Target, an endonuclease from Aeromonadales: MATSSFNTAKPTWYLYLVRCVDGSLYAGISLDPQRRCHEHNQQRSRASRYVWARRPAQLVWNKPVASHSEALKLEIKLKRLSKAQKEQLIIEDKVWTTFYAPLKTAP

Starting antibody Fv, numbered sequentially along each chain: VH: EVQLVESGGGLVQPGGSLRLSCAASGLTFNNDLQRWVRQAPGKGLEWVSLIFWDGRTTYADSVKGRFIISRHNSKNILYLQMNSLRAEDTAVYFCARQNLKTMRDVWGQGTAVTVSA VL: DIQLTQSPSFLSASVGDRVTITCRASQGIGDSLAWYQQKPGRAPKLLIYAASVLQSGVPSRFSGSGSGTVFTLTISSLQPEDFATYYCQQFGGGTFTFGQGTKLEIK

Structure prediction before any mutation:
């Protein structure tokens, strides 16, 4: 039996926003935001209830983050942003750089 | 700057057909929600049909089965094929596109359709 | 099918007045509502989407609020250029219906 070794390379987590039909934004994290967006649109059992009710949704923004732990923290931060602040993240890379700059964050 | 120009309106008899076109100057198709909205003389706005970025379409009940929305991606043109026209279809027809990344919403100035014997 | 009823259908007000227009949905639509302005002989113009997000380039005197079934558009200080008919549009039920409109005239 061939022995497999676990790959020690960390998978890349992404923070993402999808745009729903009503113009609203849904935030999440995923290893594959494109596939996740497809699930939201096509697979009721895998979709967010919020997005399913507002299909179709389109992936309009995503960014890689360093780890799953960091993705979870940043998801919370992203969900706290106002609608206008989320819109600015989509348009300007400088806004992302400032948002992500938690490189100095203690925990 | 995106601009939309509708064409193909005119006078047609009941039961006839027309095809409306909406040409966009300035690009883009990738993130746009595209739609037709009509307004009968002296009346309010009525949604007609939408085509989503993934190609799905939807129609108001009043036009379902008679109207077909479509697009030509490389020509950047939105179409509305209107069949079995009725007097109630008399209206100005607007096309509109909304960029779903920026939410910029652009409307044409409309093309008039009159259905009359 | 979700019906939208606007009130009032007709409104007469003076420059400088605070104006409020109400849109009521026949069933809950979350915040899936937009407001449009239309001047005679012109195409509609999007003012507000997702119930409360002000479209870029729309003056800050315009605001939207509400969720569920009752929504308001407010003009905090009416200007001469605000003469128009205002429409709400819903995105929450798989259809995309407009309200019947509110015509705003200046005294």
């Amino acid at each position: 039996m061939a022995t497999s070794s676990f790959n020690t390379a960390k998978p890349t987590w992404y923070l993402y926003l999808v745009r729903c039909v009503d113009g609203s934004l849904y935030a999440g994290i995923s290893l594959d935001p494109q596939r996740r967006c497809h699930e939201h649109n096509q697979q009721r059992s895998r979709a967010s209830r919020y997005v399913w009710a507002r299909r179709p949704a389109q992936l309009v923004w995503n960014k890689p983050v360093a780890s799953h732990s960091e993705a979870l923290k940043l998801e919370i931060k992203l969900k706290r942003l106002s609608k206008a602040q989320k819109e600015q993240l989509i348009i300007e890379d400088k806004v992302w750089t400032t948002f992500y700059a938690p490189l100095k964050t203690a925990p | 700057e995106v601009q939309l120009v509708e064409s193909g309106g005119g006078l047609v008899q009941p039961g006839g057909s027309l095809r409306l076109s909406c040409a966009a100057s300035g690009l883009t198709f990738n993130n746009d929600l595209q739609r037709w909205v009509r307004q009968a003389p002296g009346k309010g706005l009525e949604w007609v049909s939408l085509i989503f970025w993934d190609g799905r379409t939807t129609y108001a009940d009043s036009v379902k089965g008679r109207f077909i929305i479509s697009r030509h991606n490389s020509k950047n043109i939105l179409y509305l094929q209107m069949n079995s026209l009725r007097a109630e279809d008399t209206a100005v027809y607007f096309c509109a596109r909304q960029n779903l990344k920026t939410m910029r919403d652009v409307w044409g100035q409309g093309t008039a359709v009159t259905v009359s014997a | 099918d979700i019906q939208l009823t606007q009130s009032p259908s007709f409104l007469s007000a003076s420059v400088g007045d605070r104006v409020t227009i109400t849109c009521r949905a026949s069933q809950g639509i979350g915040d899936s509502l937009a407001w449009y302005q239309q001047k005679p002989g012109r195409a509609p113009k999007l003012l507000i989407y997702a119930a409360s997000v002000l479209q870029s380039g729309v003056p800050s005197r315009f605001s939207g609020s509400g969720s569920g079934t009752v929504f308001t558009l407010t003009i905090s200080s009416l200007q001469p250029e605000d003469f128009a008919t205002y429409y709400c549009q819903q995105f929450g039920g798989g259809t995309f219906t407009f309200g019947q409109g509110t015509k705003l005239e200046i005294k």

All structures and effects described here were computed predictions, and binding was never measured.

## Candidate 1: heavy D54S

Against the starting sequence, the first parent, heavy D54S was predicted to leave binding essentially unchanged. Aspartate and serine at this CDR-H2 position both only grazed target P56, suggesting that the charge contributed little. The substitution was not kept.

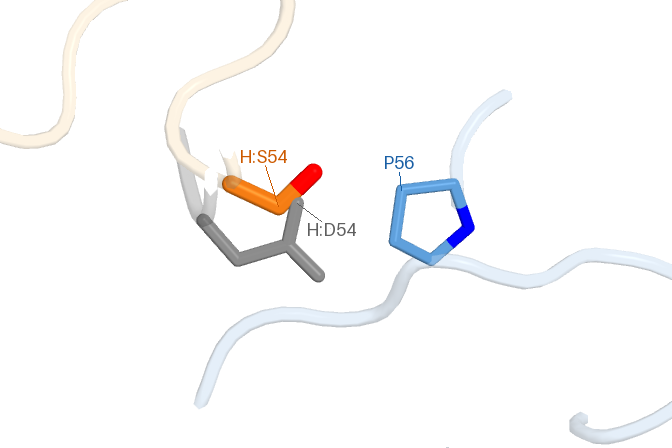
Heavy D54S is shown with the old side chain in gray, the new one in orange and target P56 in blue. These views use one predicted model apiece and draw its polar contacts as dashes; the text follows the consensus of the predictions, so the two can differ.

## Candidate 2: light S32N

The modelled interaction of the light S32N variant lost strength against the parent sequence. In CDR-L1, serine had packed against target D22 and hydrogen-bonded to it. The variant could not be placed reliably, so a poor fit of the longer amide remained a conjecture. Serine was retained.

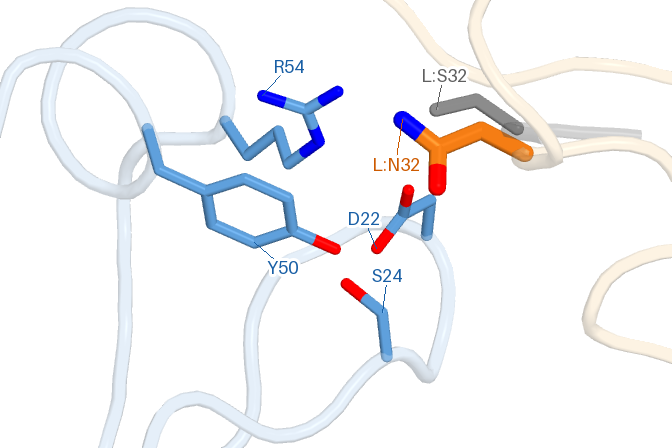
Light S32N is overlaid on the parent pose with target D22, S24, Y50 and R54.

## Candidate 3: heavy W53Y

With heavy W53Y in place, predicted binding was about the same as for the parent sequence. The CDR-H2 tryptophan had covered target P56, A57 and Q58, whereas the smaller tyrosine lay against Q58 alone. New packing between light A50 and target S24 may have compensated. Tryptophan was retained.

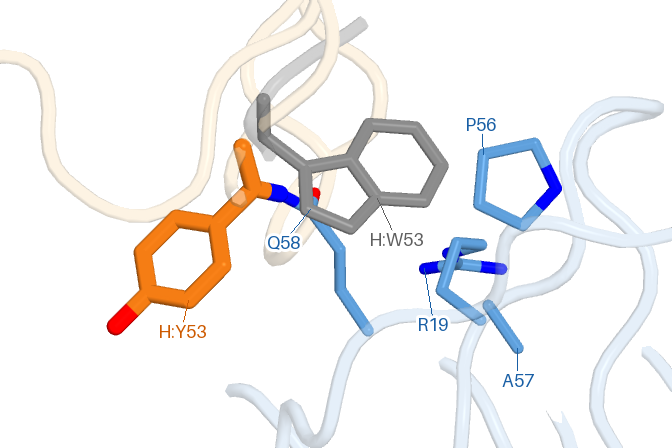
Heavy W53Y is shown with target R19, P56, A57 and Q58.

## Candidate 4: light F96Q

With light F96Q installed, the antibody was expected to be an equivalent binder. The CDR-L3 phenylalanine had only brushed target V21, and glutamine made no lasting contact, so there was apparently little to lose. The parent sequence stood.

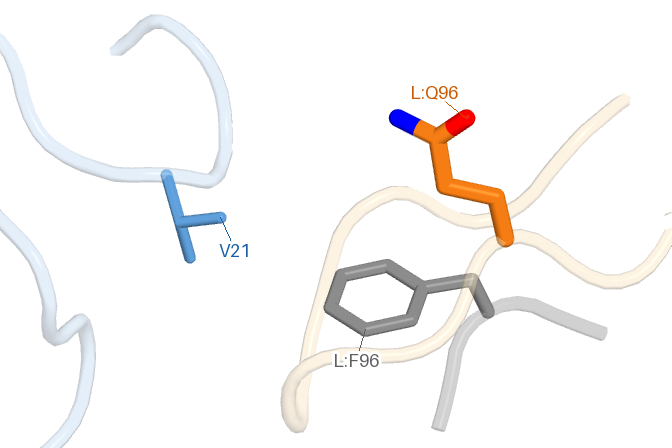
Light F96Q is shown with target V21.

## Candidate 5: light Y49D

Against the parent sequence, light Y49D was predicted to make a far poorer binder. This framework tyrosine had rested on target G23 and E87 and hydrogen-bonded to E87. No dependable pose emerged for the variant, but aspartate plausibly forfeited those contacts while bringing negative charge toward target D22 and E87. It was discarded.

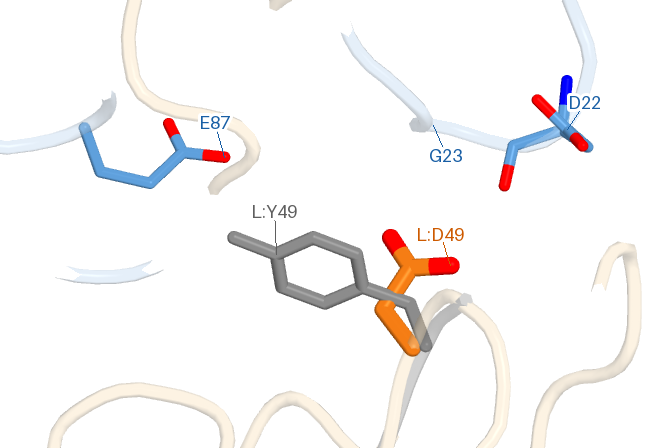
Light Y49D is overlaid on the parent pose with target D22, G23 and E87.

## Candidate 6: heavy M103V

The computed interaction of the heavy M103V variant lost much of the strength of the parent sequence. In CDR-H3, methionine had lain against target R19. Short, branched valine may have lacked the necessary reach, although its placement was too uncertain to confirm this. It was not adopted.

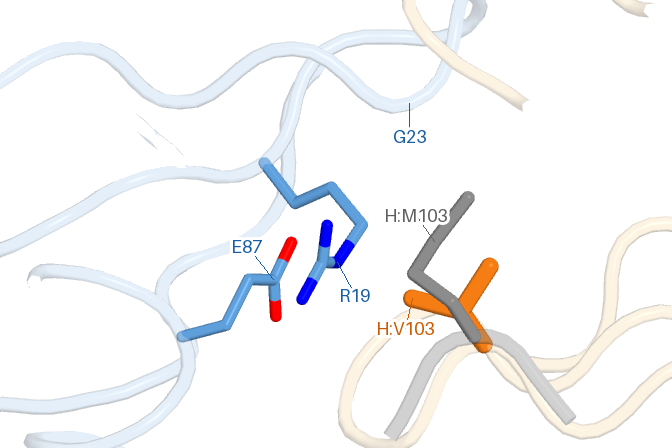
Heavy M103V is shown with target R19, G23 and E87.

## Candidate 7: heavy D54E

With heavy D54E in place, modelled binding roughly matched that of the parent sequence. The longer glutamate packed against target P56, which aspartate had scarcely reached. Together with the serine result, this suggested that neither length nor charge mattered much here. Aspartate remained.

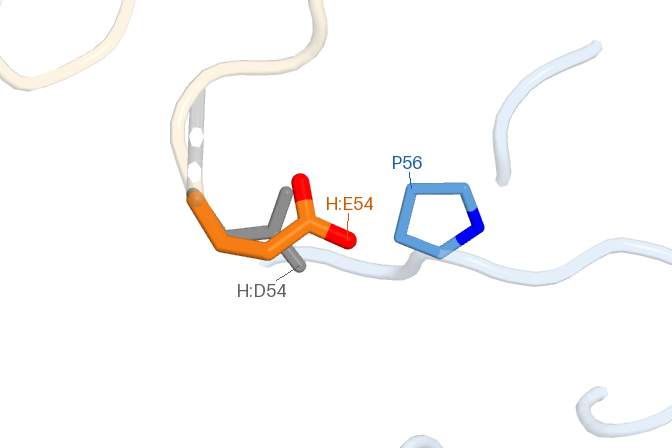
Heavy D54E is shown with target P56.

## Candidate 8: heavy W53V

Carrying heavy W53V, the antibody was predicted to be comparable to the parent sequence. Valine gave up the packing across target P56, A57 and Q58, keeping only a glancing contact with Q58. The broad indole therefore seemed to contribute less than its footprint implied. The substitution was not kept.

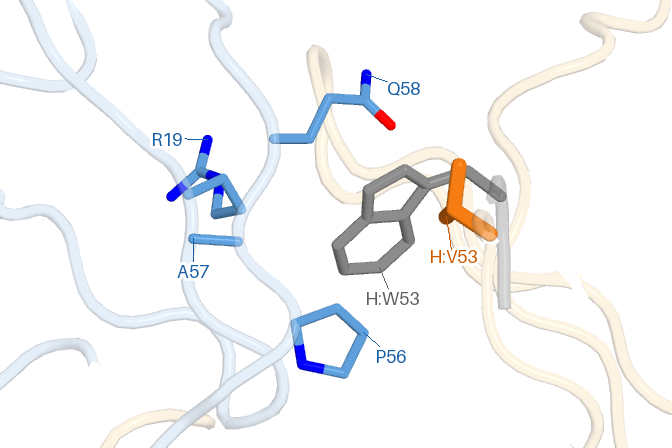
Heavy W53V is shown with target R19, P56, A57 and Q58.

## Candidate 9: light G92F

Against the parent sequence, light G92F was predicted to make a better binder. The CDR-L3 glycine had formed no persistent contact, whereas phenylalanine packed against the helical target residues A53 and R54. Light D31 also gained a hydrogen bond to target Y50 and a salt bridge to target R54, and heavy L33 met target V21. The ring probably helped both by covering unused surface and by settling nearby polar contacts. This candidate became the parent sequence.

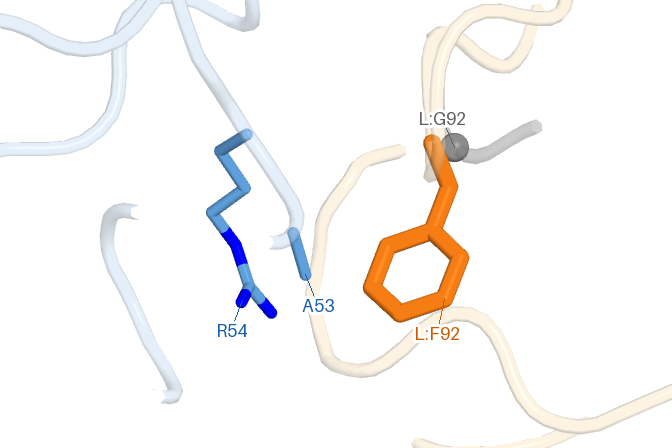
Light G92F is shown with target A53 and R54.

## Candidate 10: heavy L100T

The modelled interaction of the heavy L100T variant kept the strength of the new parent sequence. This CDR-H3 position preserved its backbone hydrogen bond to target R19 but traded packing on R19 for a hydrogen bond to target Q58. Heavy N31 lost its backbone hydrogen bond to that glutamine, and heavy L33 left target V21. Gains and losses appeared to cancel, and threonine was not adopted.

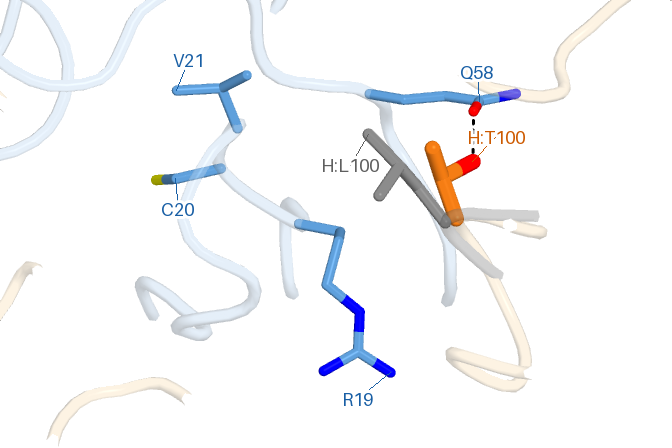
Heavy L100T is shown with target R19, C20, V21 and Q58.

## Candidate 11: heavy L100M

With heavy L100M in place, predicted binding was stronger than for the parent sequence. Methionine preserved both the backbone hydrogen bond and the packing with target R19, and also reached target V21. Its flexible, unbranched chain probably followed this surface more closely than leucine or threonine could. It was carried forward alongside light G92F.

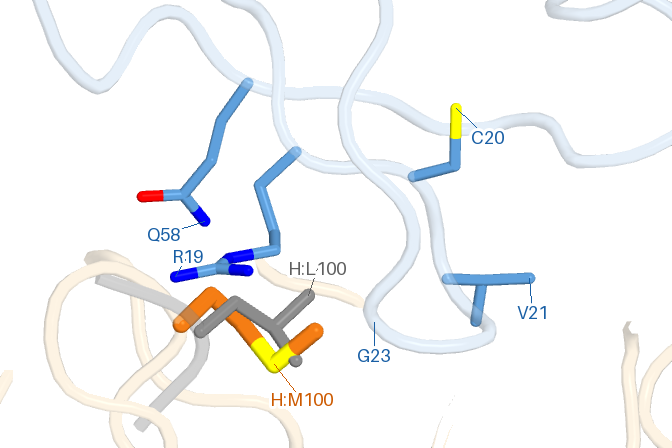
Heavy L100M is shown with target R19, C20, V21, G23 and Q58.

## Candidate 12: light Y49A

With light Y49A installed, the antibody was expected to be far inferior to the parent sequence. Alanine merely skimmed target D22 and G23, losing the tyrosine's packing on G23 and hydrogen bond to target E87. Light F92 also slipped off target R54, and a new backbone hydrogen bond between light A50 and target D22 evidently did not compensate. Since neutral alanine and acidic aspartate both fared badly, loss of the tyrosine itself was the likely common cause. Tyrosine stayed.

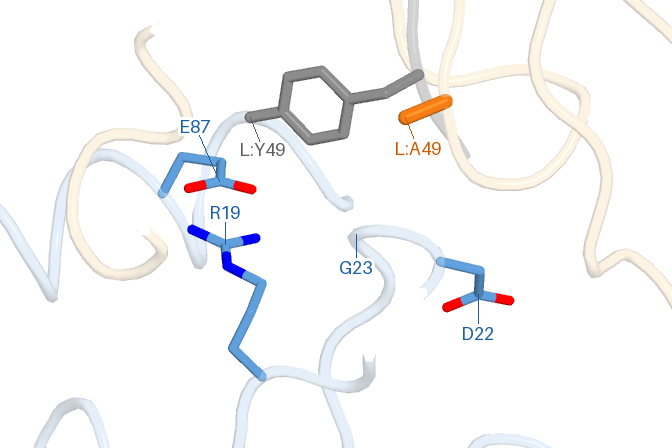
Light Y49A is shown with target R19, D22, G23 and E87.

## Candidate 13: light F91L

Against the parent sequence, light F91L was predicted to leave binding much as it was. Both side chains at this CDR-L3 position packed against target D22, suggesting that nonpolar bulk sufficed without an aromatic ring. Phenylalanine was retained.

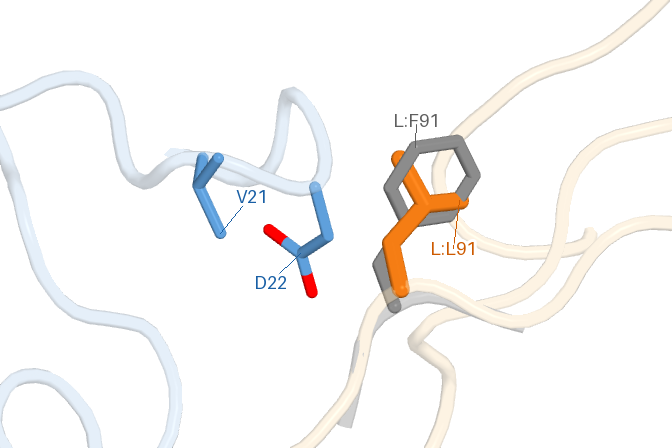
Light F91L is shown with target V21 and D22.

## Candidate 14: heavy W53Y

The computed interaction of the heavy W53Y variant, now on the updated parent sequence, again kept its strength. Tyrosine lost tryptophan's packing on target P56 but lay against A57 and Q58 and hydrogen-bonded to the A57 backbone. This fitted a tolerant position, and the parent sequence stood.

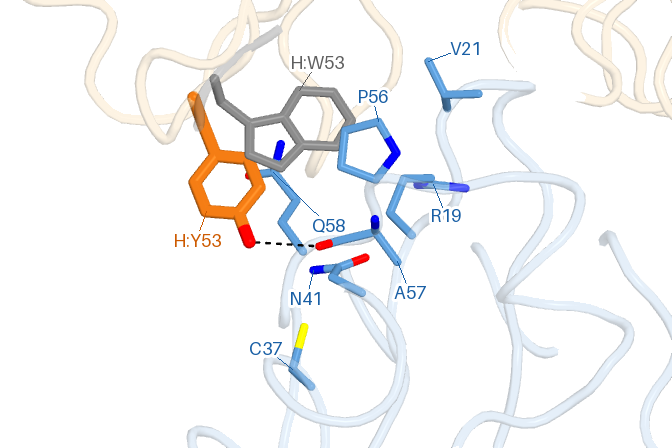
Heavy W53Y is shown with target residues including P56, A57 and Q58.

## Candidate 15: light A51F

With light A51F in place, modelled binding was weaker than for the parent sequence. The CDR-L2 alanine had made no stable contact. Phenylalanine packed against target K83, but light A50 lost its backbone hydrogen bond to that lysine, and light F96 lost packing on target V21. The added bulk may have displaced more useful contacts than it supplied, and it was discarded.

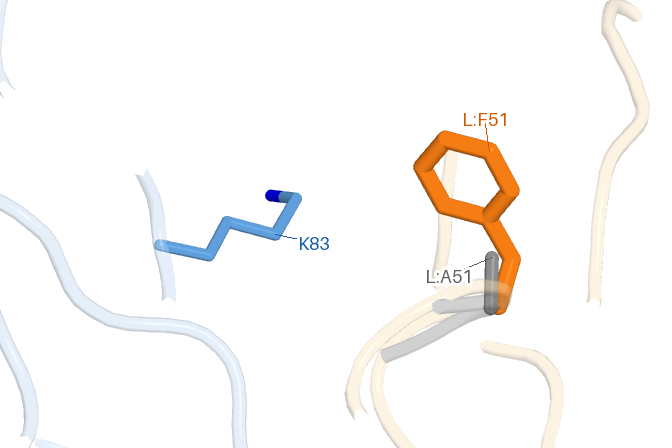
Light A51F is shown with target K83.

## Candidate 16: heavy M103Y

With heavy M103Y installed, the antibody was predicted to be superior to the parent sequence. Tyrosine kept methionine's packing on target R19 and G23, extended it to D22, and hydrogen-bonded to the target backbone at V21 and G23. These gains apparently outweighed the packing on V21 lost by heavy M100 and light F96. Set beside valine, the result suggested a need for reach, with a polar tip suiting the loop's exposed backbone. The substitution was carried forward.

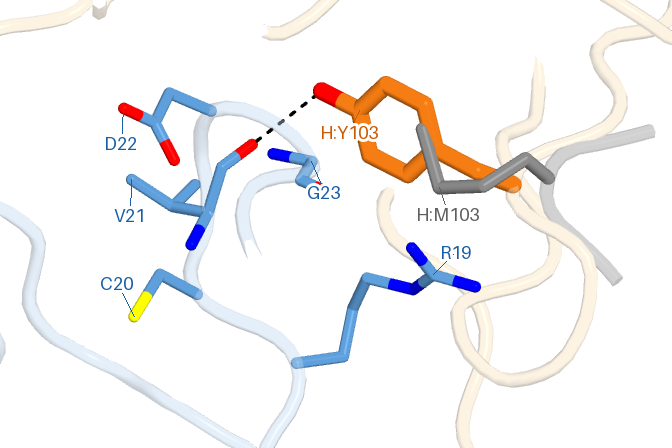
Heavy M103Y is shown with target R19, C20, V21, D22 and G23.

## Candidate 17: light G30D

Against the parent sequence, light G30D was predicted to leave binding about level. The CDR-L1 glycine had hardly met target R54, whereas aspartate packed against it and formed a salt bridge. However, light F92 lost its packing on that arginine, and light D31 its hydrogen bond to target Y50, suggesting an even trade. Glycine was retained.

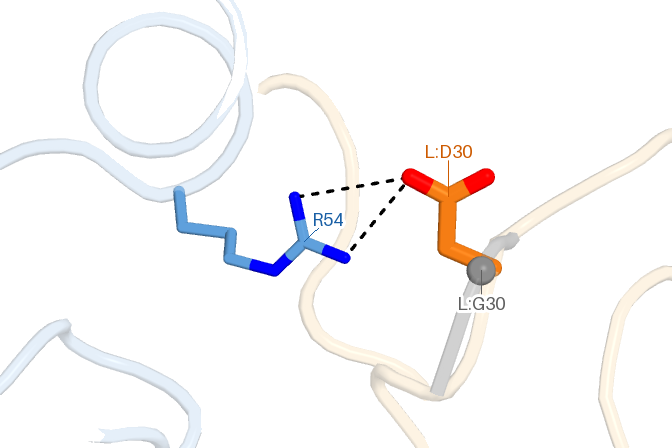
Light G30D is shown with target R54.

## Final sequence and target preferences

Candidate 16 was the best overall, combining light G92F, heavy L100M and heavy M103Y. It was predicted to bind far better than the starting antibody, through a confidently modelled interface.

Final sequence: VH: EVQLVESGGGLVQPGGSLRLSCAASGLTFNNDLQRWVRQAPGKGLEWVSLIFWDGRTTYADSVKGRFIISRHNSKNILYLQMNSLRAEDTAVYFCARQNMKTYRDVWGQGTAVTVSA VL: DIQLTQSPSFLSASVGDRVTITCRASQGIGDSLAWYQQKPGRAPKLLIYAASVLQSGVPSRFSGSGSGTVFTLTISSLQPEDFATYYCQQFFGGTFTFGQGTKLEIK

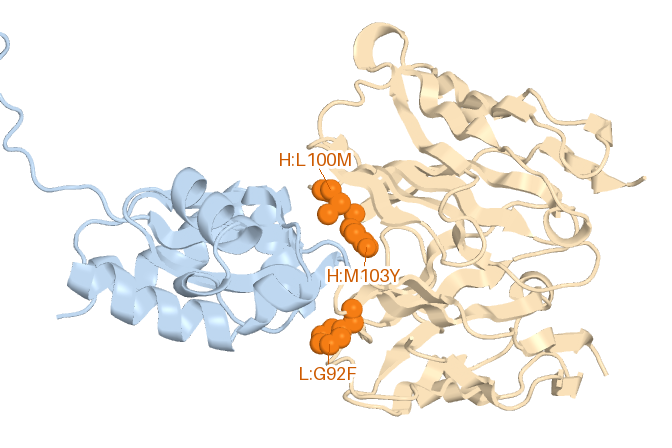
The final complex is shown with the target in pale blue, the antibody in pale orange and the substituted side chains as orange spheres.

The predictions favored a binder that enclosed target R19 and the adjoining V21–G23 turn. In CDR-H3, this meant a flexible nonpolar chain at heavy 100 and a long, hydrogen-bonding aromatic at heavy 103. They also favored tyrosine at light 49, spanning target G23 and E87, a small hydroxyl at light 32 for target D22, and an aromatic ring at light 92 against target A53 and R54. Light D31 added salt bridges to target R54 and K83, though it was never varied.

Heavy 53 and 54 and light 91 and 96 tolerated the substitutions tried. The predictions disfavored shortening light Y49, placing valine at heavy 103, and enlarging light S32 or A51. A new contact was not enough in itself, since several came at the cost of existing ones and brought no predicted gain.